The target is the UPF0102 protein Niako_0418, possibly a single domain of it, and the binder is a nanobody.

Target sequence: MSYQHHDTGKKGEDMAVDYLQQQRFTILDRNWRYARFEVDVIASRDQVLHIIEVKTRTNLLFGYPEESVSKKKINSMIRSADAYMRKNPQWRQVQFNILSITLLKDQPPEFFFIEDVYL

Starting nanobody: EVKLVESGGGLVQPGGSLRLSCAASGFTSIVPLMGWYRQTPGKQRDLVADITDYGLTDYGDSVKGRFTISRDNTKNTVYLQMNSLKPEDTAVYYCAATELSNPSEMYWGQGTQVTVSS

Modelled complex:
């Protein structure tokens, strides 16, 4: 038993990876750090690099998780993508996405994948 | 050896201006991200501003509109023009930089004191 406690963020990230793999993404990195930034998931599909922010919630009191993605977060994703692509120059196309996961008691997880977040 | 050398700090009255400079040496390539953080005693370092080698900038909310970051890629030098200074801007200002070979690492200068008081 290597697991005793998982916070909502860790549980959500594991579920995100499972969901993305089911959608035929290849997971390249998780929690990839660049300077003061961290990218939740870096994945590929159809020769496109995907920078994915994972948002989770366990209740409906605070609206949808994707509504909390700030301009600063989008800017950080752009900077992280640039650094990643310079280190991995095979990638010529990048897409920024939000994967929203809603985890309500006694209900199956709900996934909402927002592709190509406007920058 | 990687070095970041800050200059330009000092004592200034409220409403005044200062220009900070930070020269980077010892990097094997152009520095992808350079910036400024500040710290008061007992608090964590806060982002003031940073700038990529292709000119994308970010600013802390409390300094937006008053501070301007710029850089000279031929000298690997970053500048911070600080206008309309307030007592709340009093802090040690640290230059920071990244390197592509180790992107999770931040390199720091020794800091320069900025004091805004009447």
């Amino acid at each position: 038993m290597s697991y005793q406690h998982h916070d909502t963020g860790k549980k959500g990230e594991d579920m995100a990876v499972d969901y993305l793999q089911q959608q035929r993404f290849t997971i390249l990195d998780r929690n990839w750090r660049y300077a003061r930034f961290e990218v939740d998931v870096i994945a590929s599909r159809d020769q496109v690099l995907h920078i994915i922010e994972v948002k989770t919630r366990t209740n409906l009191l605070f609206g949808y998780p994707e509504e909390s993605v700030s301009k600063k977060k989008i800017n950080s994703m752009i900077r992280s993508a640039d650094a990643y692509m310079r280190k991995n120059p095979q990638w010529r196309q990048v897409q920024f996405n939000i994967l929203s996961i809603t985890l309500l008691k006694d209900q199956p997880p709900e996934f909402f994948f927002i592709e190509d977040v406007y920058l | 050896e990687v070095k970041l050398v800050e200059s330009g700090g000092g004592l200034v009255q409220p409403g005044g201006s200062l220009r900070l400079s930070c020269a980077a040496s010892g990097f094997t390539s152009i520095v992808p991200l350079m910036g400024w953080y500040r710290q008061t005693p007992g608090k964590q370092r806060d982002l003031v501003a940073d700038i990529t080698d292709y000119g994308l900038t970010d600013y802390g909310d409390s300094v937006k509109g008053r501070f301007t970051i710029s850089r000279d890629n031929t000298k690997n030098t970053v500048y911070l023009q600080m206008n309309s200074l307030k007592p709340e801007d009093t802090a040690v200002y640290y230059c920071a930089a990244t390197e592509l070979s180790n992107p999770s690492e931040m390199y720091w200068g020794q800091g320069t004191q900025v004091t805004v008081s009447s």

The site has two parts: a strand-and-loop stretch (W32, R33, Y34, A35, R36, F37) and a helical face (K72, N75, R79, D82, A83, R86, K87). Both carry positive charge. Numbering runs sequentially along each chain and follows no antibody scheme. Structures and outcomes alike are computed, so every statement about binding is a prediction from a modeled interface. Each mutant is made from the running best and compared with it.

Problem 1. What follows from L to I at position 100 and S to A at position 101, both in the binder's CDR3?

Solution. Predicted affinity increases, and this mutant becomes the running best. I100 lies against target A83 and R86, as leucine does, and also against K87. The backbone hydrogen bond to target K87 passes from binder position 100 to 101, and binder T98 gains a hydrogen bond to target Y34. The loop may sit better on the helix, though this mutant alone cannot divide the credit.

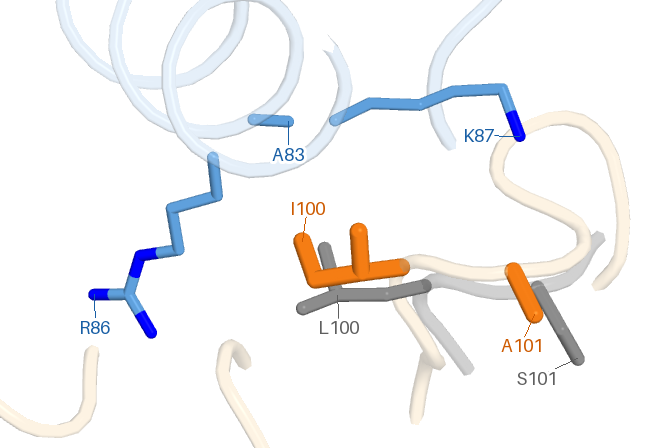
L to I at 100 and S to A at 101 beside target A83, R86 and K87, with old side chains gray, new ones orange and target residues blue. Each close-up shows one of several predicted models, with close polar atoms joined by dashes; a bond that most other predictions lack is treated as absent in the text.

Problem 2. What does I to V at position 100 do?

Solution. Computed binding goes down. Valine, one carbon smaller, keeps target R86 but loses A83 and K87, which suggests it is too short to span this patch.

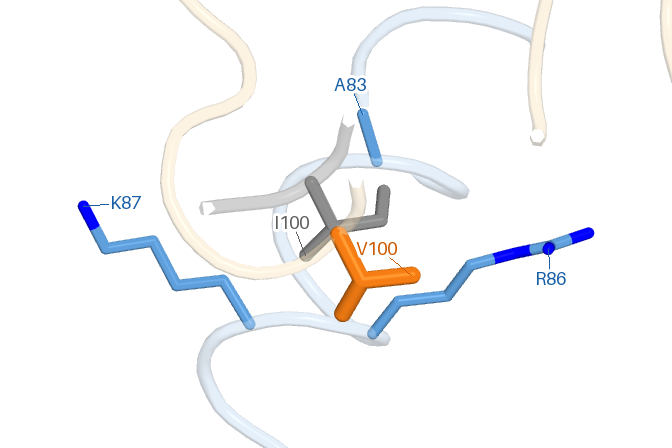
I to V at 100, with target A83, R86 and K87.

Problem 3. How does D to E at position 50, in CDR2, fare?

Solution. Predicted affinity decreases sharply, and no reliable pose emerges. Binder D50 forms salt bridges with target R36 and R79. Glutamate keeps the charge, so its extra length is the likely difficulty.

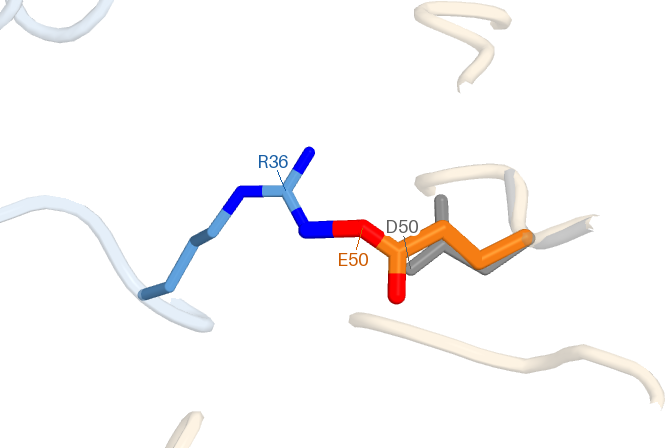
D to E at 50 near target R36, with the old binder laid onto the new pose.

Problem 4. What comes of Y to L at position 59, in CDR2, with A to I at position 101?

Solution. Computed binding goes far down. The original residues hydrogen bond through their backbones to target K72 and K87, respectively. A branched side chain might crowd position 101, but the mutant's placement is uncertain and neither mutation is isolated.

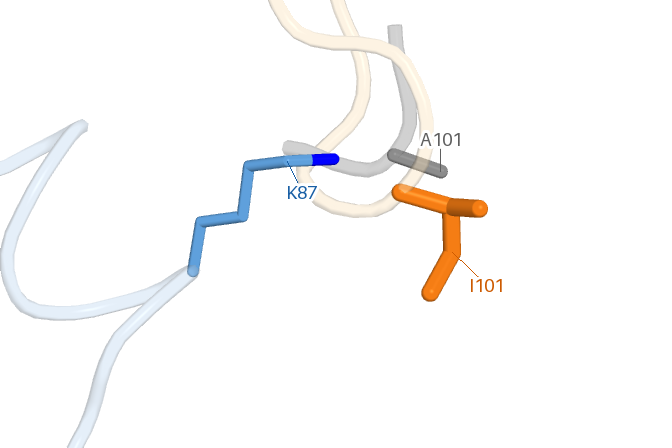
A to I at 101, with target K87.

Problem 5. Suppose D to K at position 58, in CDR2, accompanies I to F at position 100. What happens?

Solution. There is a large decrease in predicted affinity, with no dependable structure. Binder D58 pairs with target R36 and K72, which lysine would probably repel. Phenylalanine may also be too bulky for the helix patch.

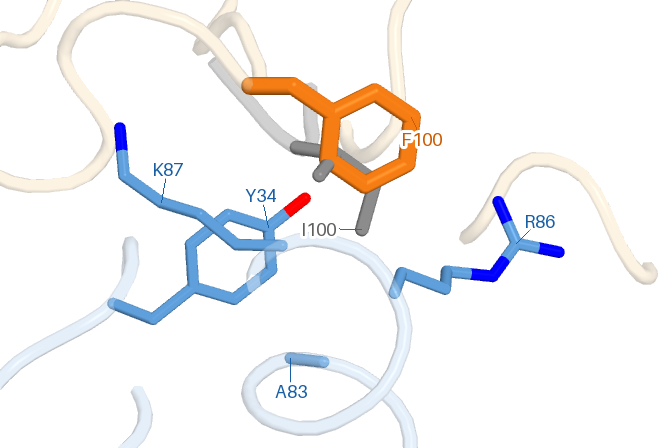
I to F at 100, with target Y34, A83, R86 and K87.

Problem 6. What about D to T at position 58 with P to N at position 103, in CDR3?

Solution. Computed binding drops steeply, and the pose is unresolved. Threonine lacks the charge for two salt bridges. Binder P103 rests on target W32 and K87 and shares a backbone hydrogen bond with A35, an arrangement its rigid ring may support. Either loss could matter.

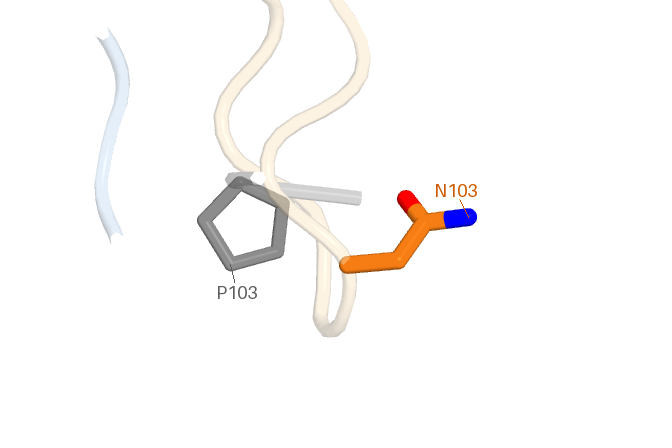
P to N at 103, with the old binder laid onto the new pose and no target residue near enough to draw.

Problem 7. What is the effect of L to I at position 56, in CDR2?

Solution. Predicted affinity decreases greatly. The backbone hydrogen bond to target R79 survives, but leucine's packing against I78 and R79 disappears. Binder Y37 and T98 also lose hydrogen bonds to target R36 and Y34. Branching nearer the backbone apparently fits poorly here.

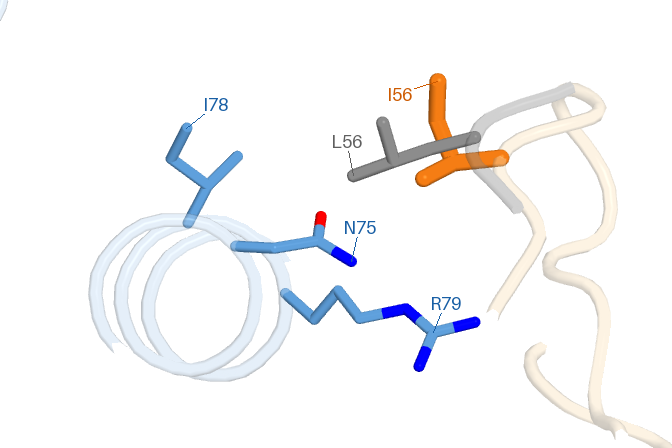
L to I at 56, with target N75, I78 and R79.

Problem 8. In CDR3, what do A to R at position 101 and S to W at position 104 yield?

Solution. Computed binding goes down heavily, leaving no trustworthy pose. Binder A101 bonds through its backbone to target K87, and S104 only grazes target R33 and A35. Charge repulsion from arginine and crowding from tryptophan are both plausible.

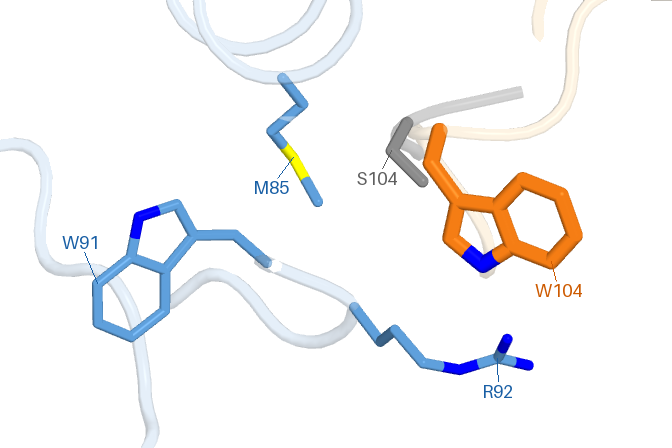
S to W at 104 near target M85, W91 and R92, with the old binder laid onto the new pose.

Problem 9. What does S to D at position 104 do?

Solution. Predicted affinity is about unchanged, and the running best stays. Aspartate settles against target R33 without forming a salt bridge. Elsewhere, binder Y37 loses its hydrogen bond to target R36 and binder L56 leaves target I78, perhaps offsetting the gain.

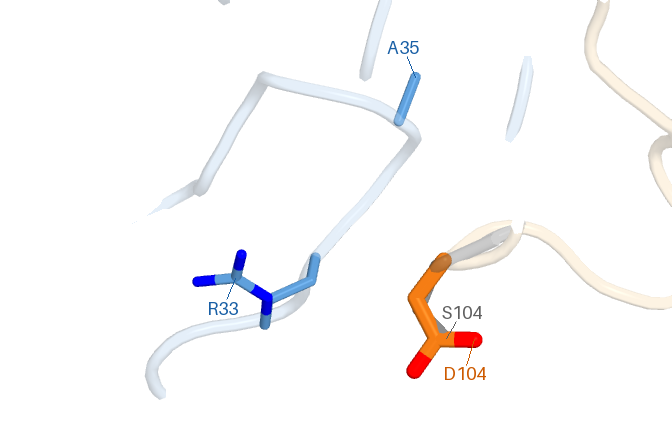
S to D at 104, with target R33 and A35.

Problem 10. What happens with I to L at position 100, restoring the starting residue?

Solution. Computed binding goes down. Leucine contacts target A83 and R86 but not K87, and binder T98 shifts from target Y34 to A35. Because A101 is retained, this comparison shows that isoleucine itself contributes to the first mutant's predicted gain.

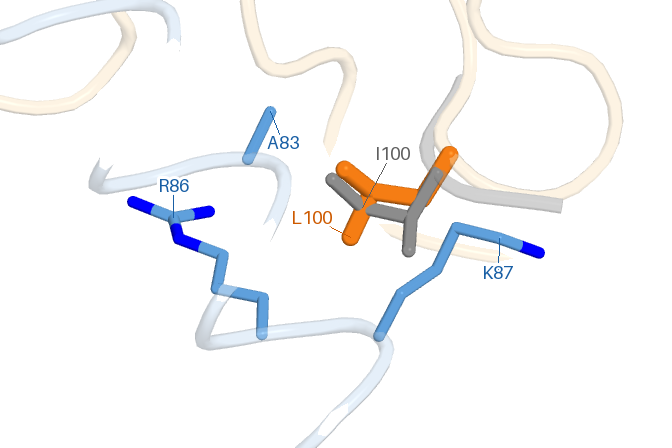
I to L at 100, with target A83, R86 and K87.

Problem 11. How do L to D at position 56 and I to D at position 100 fare together?

Solution. Predicted affinity holds roughly level, so neither mutation is kept. In a shifted pose, binder D56 makes salt bridges with target R36 and R79, while D100 leaves the helix and only brushes target Y34. Binder D50 loses its bridge to R79. The new charge pairs may compensate for the lost contacts.

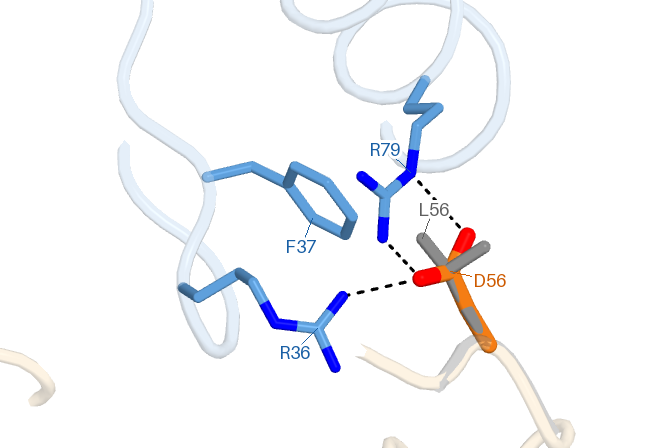
L to D at 56 near target R36, F37 and R79, with the old binder laid onto the new pose.

Problem 12. What results from T to Y at position 98, in CDR3?

Solution. Computed binding falls a long way, and the binder cannot be placed with confidence. Threonine both touches and hydrogen bonds to target Y34; a large ring probably does not fit the same space.

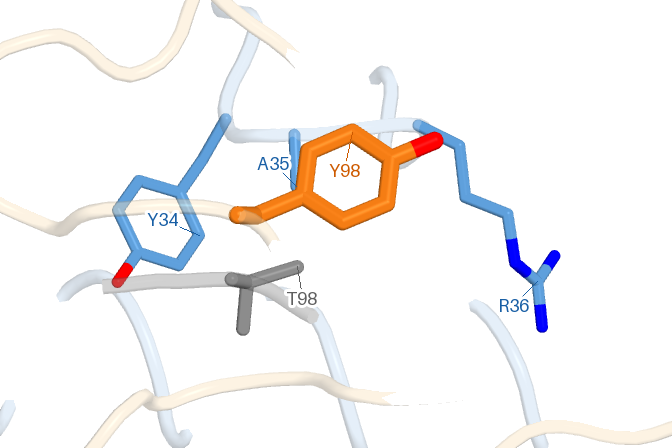
T to Y at 98, with target Y34, A35 and R36.

Problem 13. What does D to Y at position 58 do?

Solution. Predicted affinity decreases sharply, with no reliable pose. Tyrosine cannot replace the salt bridges to target R36 and K72. All three replacements tried here remove the negative charge, suggesting that it matters, although only this one is tested alone and it also adds bulk.

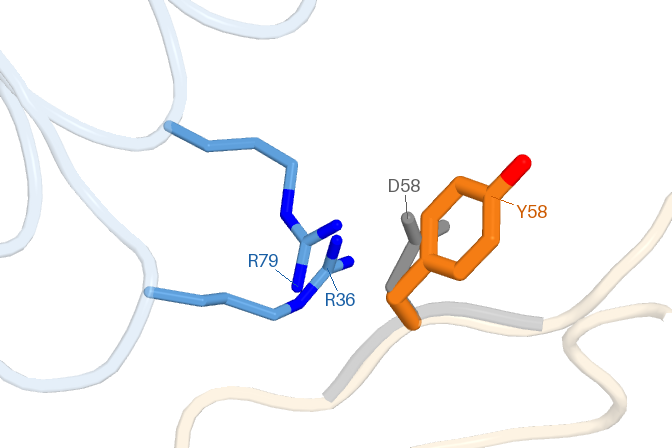
D to Y at 58 near target R36 and R79, with the old binder laid onto the new pose.

Problem 14. What follows from D to E at position 53, in CDR2?

Solution. Computed binding goes far down. The salt bridge to target R86 is lost, and glutamate lies against target Y34 in a shifted pose. Binder Y54 also parts from target D82. As at position 50, length seems to matter along with charge.

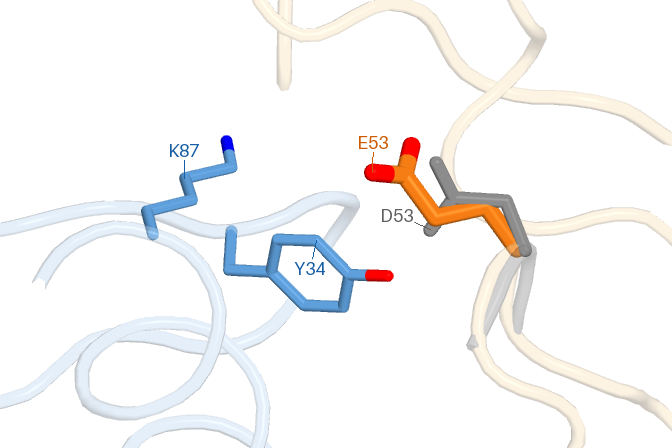
D to E at 53 near target Y34 and K87, with the old binder laid onto the new pose.

Problem 15. What comes of L to R at position 33, in CDR1, with D to L at position 50?

Solution. Predicted affinity decreases greatly, and the pose is uncertain. Binder L33 contacts target Y34, and D50 bridges target R36 and R79. Removing an acid while adding a base likely suits this positive site poorly, but the two effects cannot be separated.

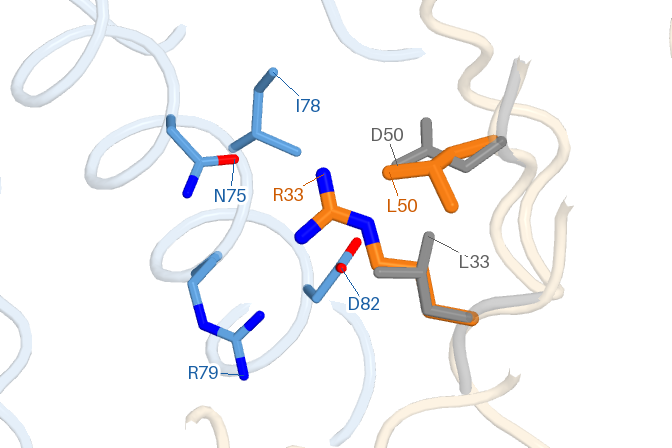
L to R at 33 and D to L at 50 near target N75, I78, R79 and D82, with the old binder laid onto the new pose.

Problem 16. What does L to Y at position 33 do?

Solution. Computed binding goes up, making this the running best. Where leucine touches target Y34, tyrosine reaches A35, R36, F37 and R79, linking both parts of the site. Binder P32 picks up target Y34, and binder M106 gains target R36. This broader packing seems to outweigh lost contacts, including the hydrogen bonds from binder Y37 and L56.

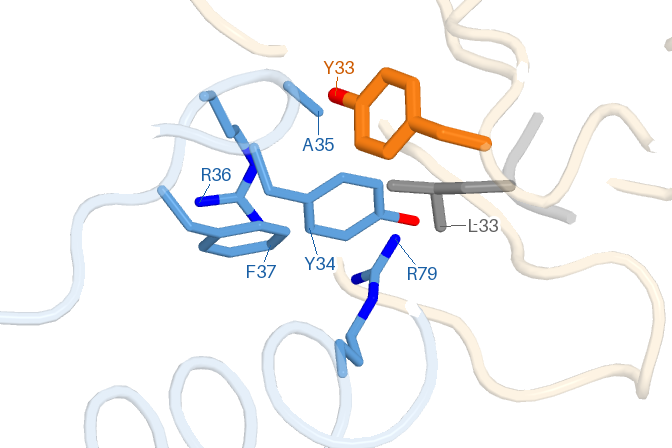
L to Y at 33, with target Y34, A35, R36, F37 and R79.

Problem 17. How do Y to F at position 33 and P to I at position 103 fare?

Solution. Predicted affinity decreases steeply. F33 retains only target A35, while I103 trades target W32 for Y34 and loses the backbone hydrogen bond with A35. Binder A101 also loses its bond to target K87. The tyrosine hydroxyl, the proline ring or both may be needed.

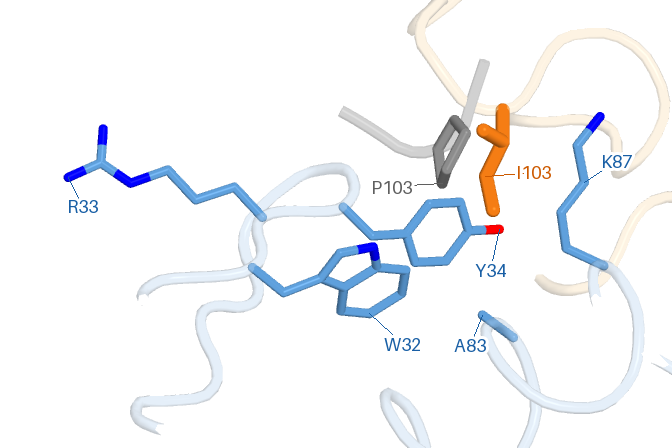
P to I at 103, with target W32, R33, Y34, A83 and K87.

The overall best is the mutant of Problem 16, carrying L to Y at position 33, L to I at position 100 and S to A at position 101. Its predicted affinity is far above that of the start, and its interface is modeled with confidence.

Final nanobody: EVKLVESGGGLVQPGGSLRLSCAASGFTSIVPYMGWYRQTPGKQRDLVADITDYGLTDYGDSVKGRFTISRDNTKNTVYLQMNSLKPEDTAVYYCAATEIANPSEMYWGQGTQVTVSS

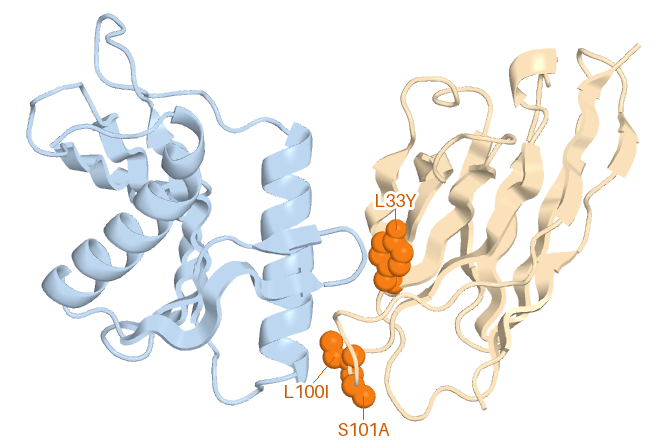
The final complex, with the target pale blue, the binder pale orange and side chains that differ from the start as orange spheres.

The predictions favor a binder that meets this positive site with short acidic side chains in CDR2: D50 for target R36 and R79, D53 for R86, and D58 for R36 and K72. For packing, they favor tyrosine at binder position 33 between the target's loop and helix, isoleucine at 100 and leucine at 56 on the helix, and a compact threonine at 98 beside target Y34. Binder A101 and P103 supply backbone hydrogen bonds and appear worth keeping, though neither is tested alone. The predictions disfavor lengthening D50 or D53, replacing D58, putting isoleucine at 56 or valine at 100, and adding bulky or positive side chains at the CDR3 positions tried.